# Mutating a minibinder against a DUF1492 domain-containing protein

The target is a DUF1492 domain-containing protein.

Target sequence: MCYIVTDKELSKQAKEYFAQIRKTDRLIQRLTDTVQTLRSSLTSQSYELNPDKVQTSGPKNTLEETVAKIVDLEADINRRIEELVDMKQEAFTMISRIPDLDQQNILIGRYIQLKKWEDIALEVNFSIQWVYELHWKGLLAFSQANSEFFRNREKQSATG

Starting binder: DDDDDDRRRAAREVRRILREIARRLRRGEATEEDRRIARAAMKFGIRSNNFDLFFAASILYQELSQ

Computed backbone of the complex, before any changes:
């Protein structure tokens, strides 16, 4: 039936799965901040436009370059939001397979809602130590409830 | 400030829309348009950093995608 997999390996497997969601969320935030910076720069550049300007290379093309970069980054942000929606929907479905509802709630709060540990503890009315315990148990249950998913990823990695 | 109030108002309106979709779904009257709206609400939740709204919309979207 199965290979012996340690609790440490199961926990690491689940943490690595959730890390990809966090990375995508962080990237979207950074790209959004970059767009805000560029839009502020664009406002300053627009005051420098002059109808008498000669169309030459150099600083005069900076406005068009900034607009083009904003357009490209907004498109990239939109694509990555679509990816994050799919990633979170998949993760939510996989969390829902865990039998223990408290463990589900901890994982949802931490990895779908991205809440701080202290806020999760207040919402569920558990000690922070018990929340950490439920989290660790939840990671193990997540891997166990979704073992076929992770076995398929391991086969693909081993052959590649 | 005014931006925070606008964001809260928008979130309340999106949640109202999700409740209307949920009622249609329970009556067997949900449409493909309702599914698209639920997905848009998920994107709104991400863009507005409102993960409770994202979560509510994601449950509904999953049900509508059955």

All structures and binding outcomes here are predicted by computer, and none is measured in an experiment.

## R47V

Problem: Binder R47, in helix 2, forms a salt bridge with target E74, hydrogen-bonds to N78 and rests against I81. What happens if it becomes valine?

Solution: The mutation is predicted to be tolerated, and the starting design remains the current lead. V47 keeps only I81, which binder I46 stops touching. The arginine's polar contacts seem dispensable.

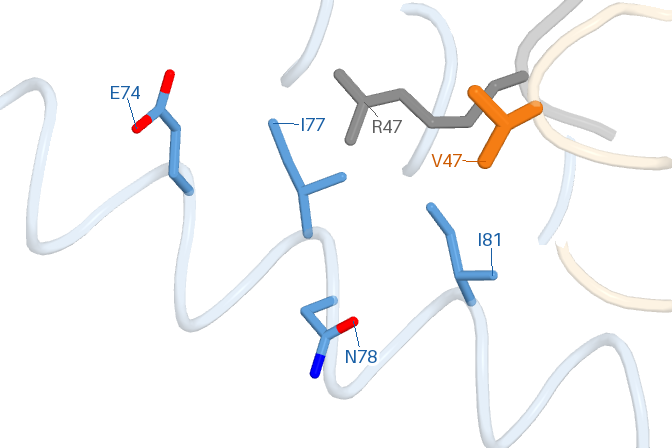
R47V beside target E74, I77, N78 and I81, with the old side chain gray, the new one orange and target residues blue. In every panel, a dashed line is a polar contact in that particular model; some don't hold up in repeat predictions, and the text doesn't count them.

## N49R

Problem: Binder N49, in the loop between helices 2 and 3, has no consistent target contact. What does arginine do there?

Solution: N49R is predicted to be advantageous and is carried forward. R49 forms a salt bridge with target D25, although binder R47 loses its hydrogen bond to N78. The longer, positive side chain probably reaches surface that asparagine cannot.

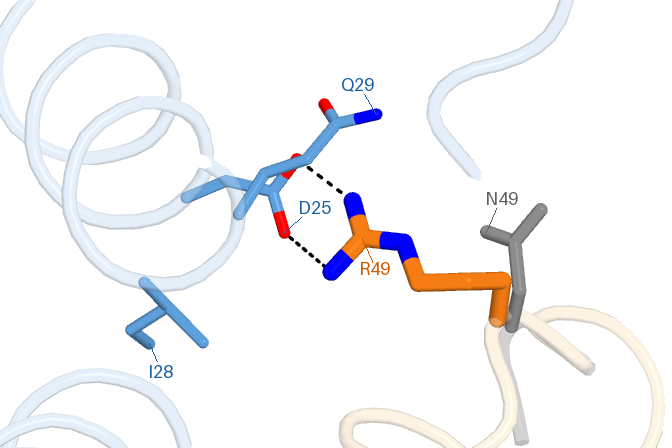
N49R with target D25, I28 and Q29.

## R49L and D52E

Problem: Binder R49 pairs with target D25, while D52 in helix 3 grazes target Q113 and K115. How does a variant with L49 and E52 fare?

Solution: The pair is predicted to be severely damaging and is discarded. L49 only brushes target Q29, and E52 finds no lasting partner. Losing the salt bridge is a plausible cause, but either mutation could contribute.

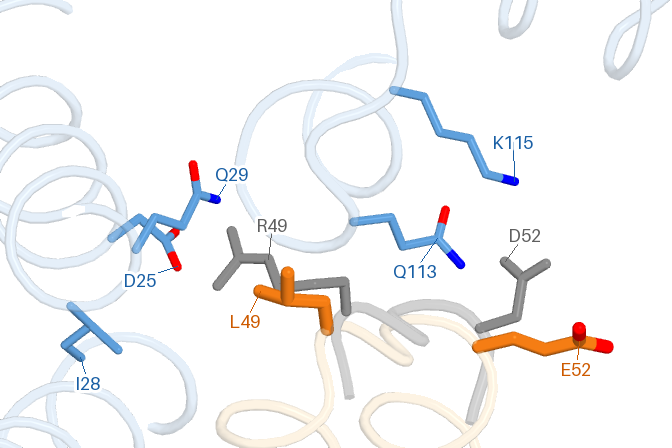
R49L and D52E with target D25, I28, Q29, Q113 and K115.

## R39E

Problem: In helix 2, binder R39 forms salt bridges with target E82 and D86 and lies against V85. What follows from reversing its charge?

Solution: The reversal is predicted to be damaging, so R39 stays. E39 holds no stable contact, probably because the target's acidic side chains repel it.

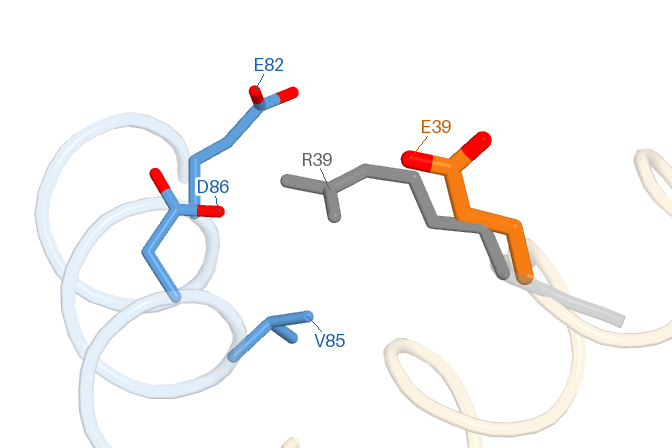
R39E with target E82, V85 and D86.

## F55L and Y61A

Problem: In binder helix 3, F55 sits against target F92 and I108, and Y61 against Q89. What if these aromatic residues become leucine and alanine?

Solution: Together they are predicted to be advantageous, and both enter the current lead. L55 keeps F92 and I108 and adds target Q113, while A61 hardly reaches Q89. Smaller side chains may let the helix settle better, though neither mutation can be credited alone.

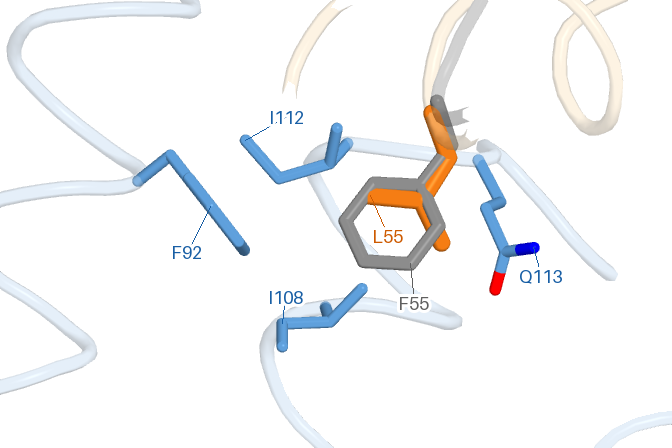
F55L with target F92, I108, I112 and Q113.

## R39K

Problem: Binder R39 still engages target E82, D86 and V85. How does lysine, which is also positive, compare?

Solution: R39K is predicted to be highly damaging and is dropped. Like glutamate, lysine keeps no regular contact here. Positive charge alone appears insufficient: arginine's reach and broad guanidinium group probably let it span both acids.

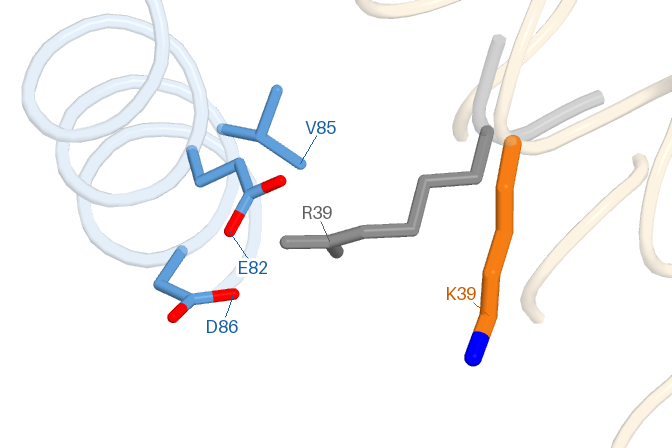
R39K with target E82, V85 and D86.

## F54Q

Problem: Binder F54, in helix 3, presses against target K88 and I112. What is the effect of a polar glutamine?

Solution: The effect is predicted to be strongly damaging, and F54 is retained. Q54 hydrogen-bonds to K88 but loses I112. That bond seems a poor substitute for a ring covering isoleucine and the hydrocarbon stem of lysine.

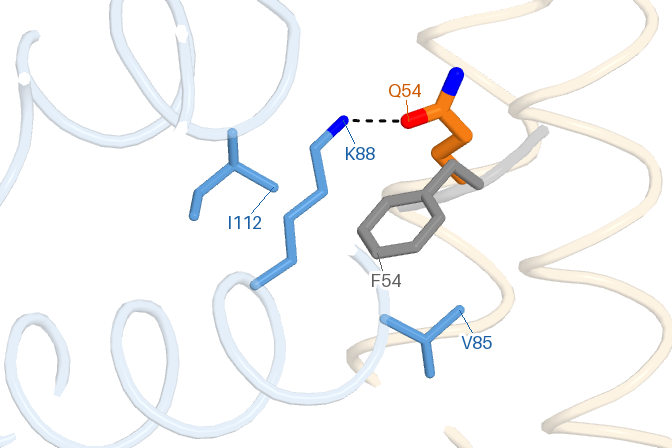
F54Q with target V85, K88 and I112.

## D52E and A61N

Problem: In the current lead, binder D52 hydrogen-bonds to target Q113 and forms a salt bridge with K115, while A61 skims Q89. What do glutamate at 52 and asparagine at 61 bring?

Solution: This combination is predicted to be damaging and is set aside. E52 loses K115 and scarcely meets Q113, N61 still only skims Q89, and binder L55 loses target I108. Glutamate's extra carbon may misplace the charge, although A61N could share the blame.

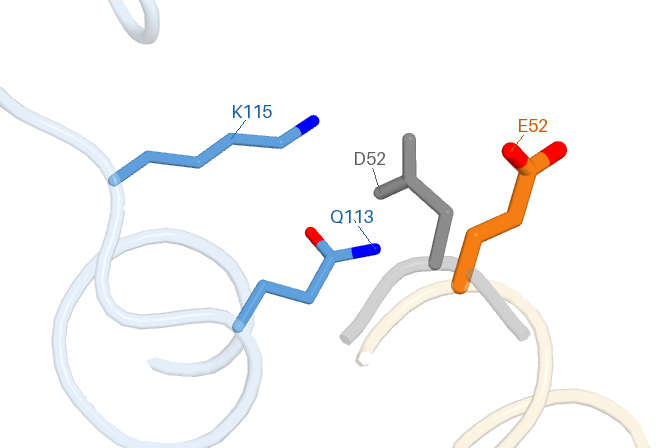
D52E with target Q113 and K115.

## I46K and L55G

Problem: Binder I46 in helix 2 covers target I81, L84 and V85, and L55 meets F92, I108 and Q113. What happens with lysine at 46 and glycine at 55?

Solution: The variant is predicted to be severely damaging, leaving the current lead unchanged. It cannot be placed reliably on the target, so its contacts are unknown. A charge facing nonpolar surface and a helix-loosening glycine are both plausible causes.

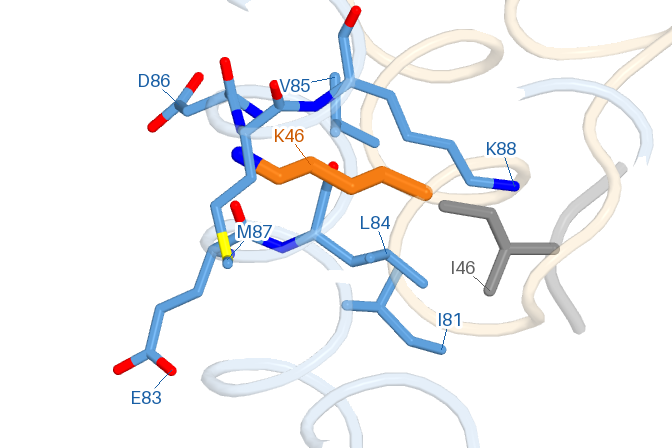
I46K, overlaid on the earlier design's pose, with target I81, E83, L84, V85, D86, M87 and K88.

## F51Y and F54W

Problem: In binder helix 3, F51 touches target Q113 and L114, and F54 touches K88 and I112. How do the larger tyrosine and tryptophan compare?

Solution: The two together are predicted to be very damaging, and neither is kept. Y51 loses L114, while W54 keeps its partners and adds target Q89. Elsewhere, binder R39 loses target V85, and binder D52 its salt bridge with K115. Added bulk at either position may shift the binder.

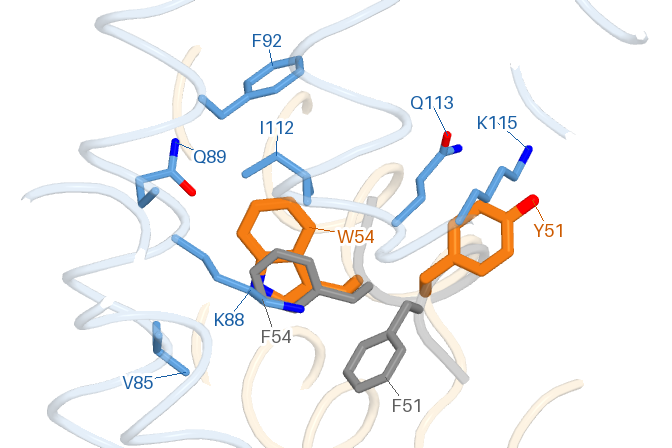
F51Y and F54W with target V85, K88, Q89, F92, I112, Q113 and K115.

## I59L

Problem: Binder I59, in helix 3, leans on target F92. What does its isomer leucine do?

Solution: Leucine is predicted to be damaging, so isoleucine stays. L59 still meets F92, and the contacts do not explain the difference. The position of the side chain's branch may matter.

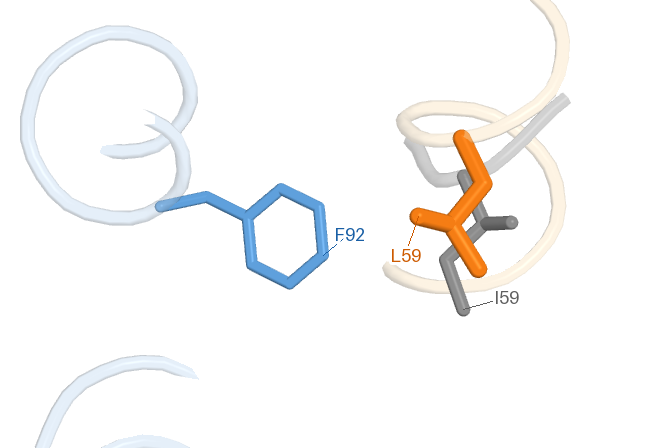
I59L with target F92.

## L55N

Problem: Binder L55 nestles against target F92, I108 and Q113. What happens with asparagine, similar in size but polar?

Solution: A strongly damaging effect is predicted, and L55 remains. N55 keeps only Q113. Binder F51 also loses Q113, and binder D52 loses its bonds to Q113 and K115. Hydrophobic contact at 55 probably holds this stretch of helix in place.

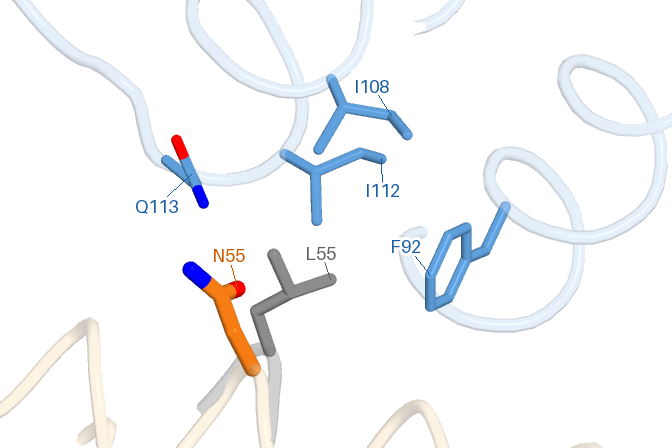
L55N with target F92, I108, I112 and Q113.

## K43Y and I46W

Problem: In helix 2, binder K43 lies along target I81 and E82, forming a salt bridge with the latter, and I46 covers I81, L84 and V85. What do tyrosine at 43 and tryptophan at 46 do?

Solution: They are predicted to be highly damaging and are not adopted. The binder's placement becomes uncertain. Crowding by the rings or loss of the positive charge could be responsible.

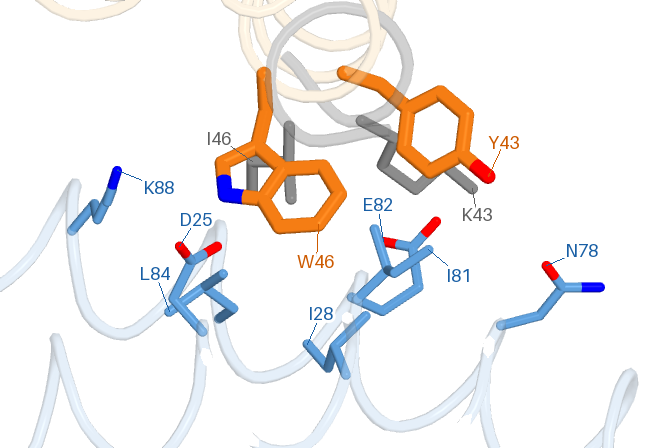
K43Y and I46W with target D25, I28, N78, I81, E82, L84 and K88.

## I46V and I59K

Problem: Binder I46 meets target I81, L84 and V85, while I59 meets F92. What results from valine at 46 and lysine at 59?

Solution: The result is predicted to be damaging, and the current lead stands. V46 keeps I81 and L84, and K59 still touches F92. Target V85 loses binder residues 46 and 39 but gains F54, and binder K43 gains a hydrogen bond to target N78. Valine may underfill its site, or lysine may suit F92 poorly.

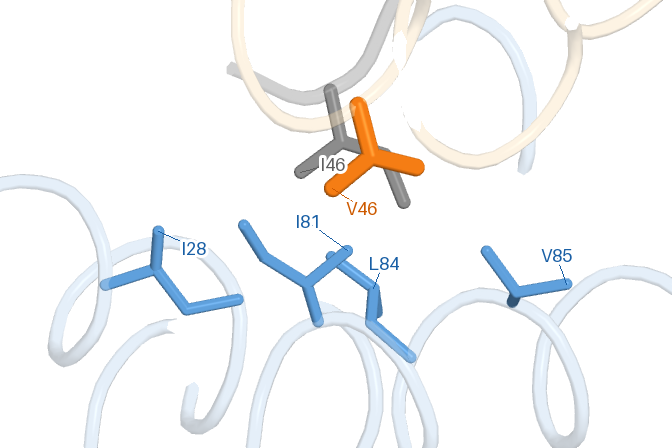
I46V with target I28, I81, L84 and V85.

## M42F and I46V

Problem: Binder M42 rests on target V85 and Q89, one helical turn from I46, which covers I81, L84 and V85. What if they become phenylalanine and valine?

Solution: This exchange is predicted to be severely damaging and is discarded. No dependable binding arrangement emerges. Since the previous variant keeps a pose with V46, suspicion falls on the rigid ring at 42, but M42F is not tested alone.

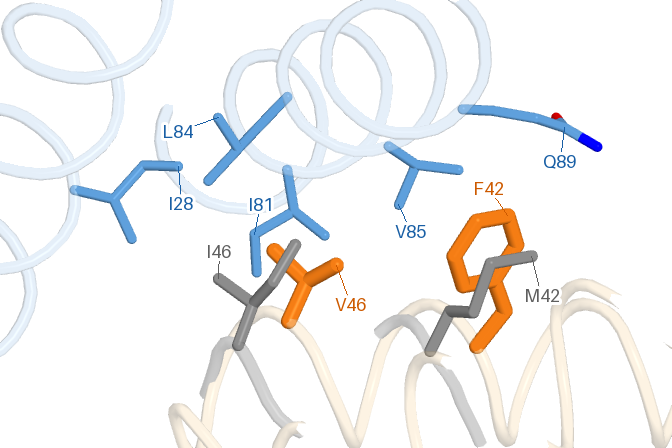
M42F and I46V with target I28, I81, L84, V85 and Q89.

## F51S

Problem: Binder F51, early in helix 3, contacts target Q113 and L114. How does a small, polar serine fare?

Solution: Serine is predicted to be advantageous, and this variant becomes the current lead. S51 keeps Q113 and gives up L114, so the contacts alone do not account for the gain. Removing the ring may relieve crowding.

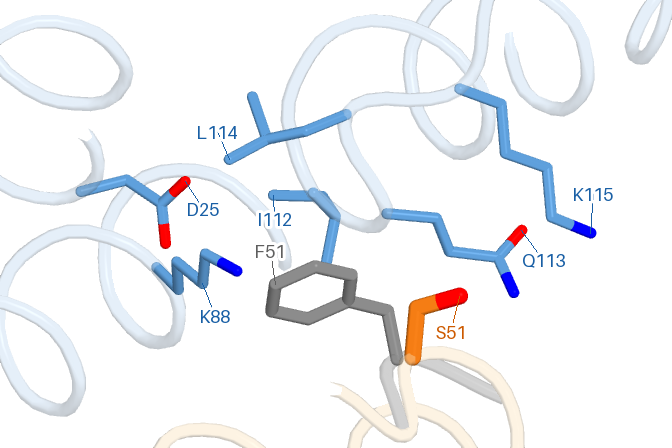
F51S with target D25, K88, I112, Q113, L114 and K115.

## F54D

Problem: Binder F54 lies against target I112 and the positively charged K88. What does a negative aspartate do here?

Solution: F54D is predicted to be very damaging and is not carried forward. D54 forms a salt bridge with K88 but loses I112. Binder I46 also loses target V85, and binder S58 its hydrogen bond to Q89. As with glutamine, a polar bond apparently cannot replace the ring's nonpolar contact.

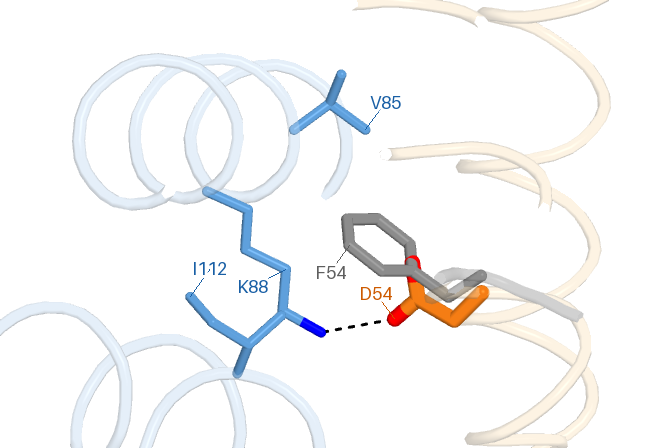
F54D with target V85, K88 and I112.

## The final design

The best design carries N49R, F51S, F55L and Y61A. It is predicted to bind far better than the starting design, with a confidently modelled interface.

Final binder: DDDDDDRRRAAREVRRILREIARRLRRGEATEEDRRIARAAMKFGIRSRNSDLFLAASILAQELSQ

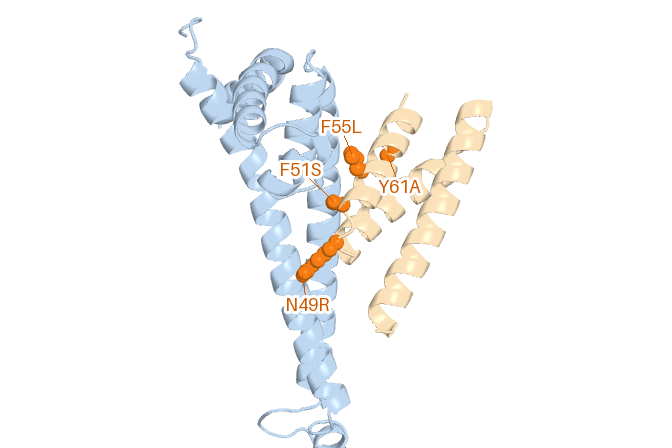
The whole final complex, with the target pale blue, the binder pale orange and side chains that differ from the start shown as orange spheres.

## What this target wants from a binder

The predictions favor a closely fitted hydrophobic core. In binder helix 2, M42 and I46 cover the target surface around I81, L84 and V85. In helix 3, phenylalanine at 54 meets target K88 and I112, leucine at 55 meets F92 and I108, and isoleucine at 59 meets F92.

Around that core, they favor arginine at binder 39, facing target E82 and D86, with K43 also pairing with E82. Aspartate at binder 52 engages target Q113 and K115, despite lying near the like-charged E123. Arginine is favored at binder 49, although in the final model it rests on target Q29 without its earlier salt bridge to D25. Binder position 47 accepts valine, 51 prefers serine to phenylalanine, and alanine at 61 does well alongside L55.

The predictions argue against polar replacements at binder 54 and 55, and against even the conservative R39K and I59L. Larger aromatics at 42, 43, 46, 51 and 54, and glutamate at 52, also look unfavorable, though that evidence comes only from paired mutations.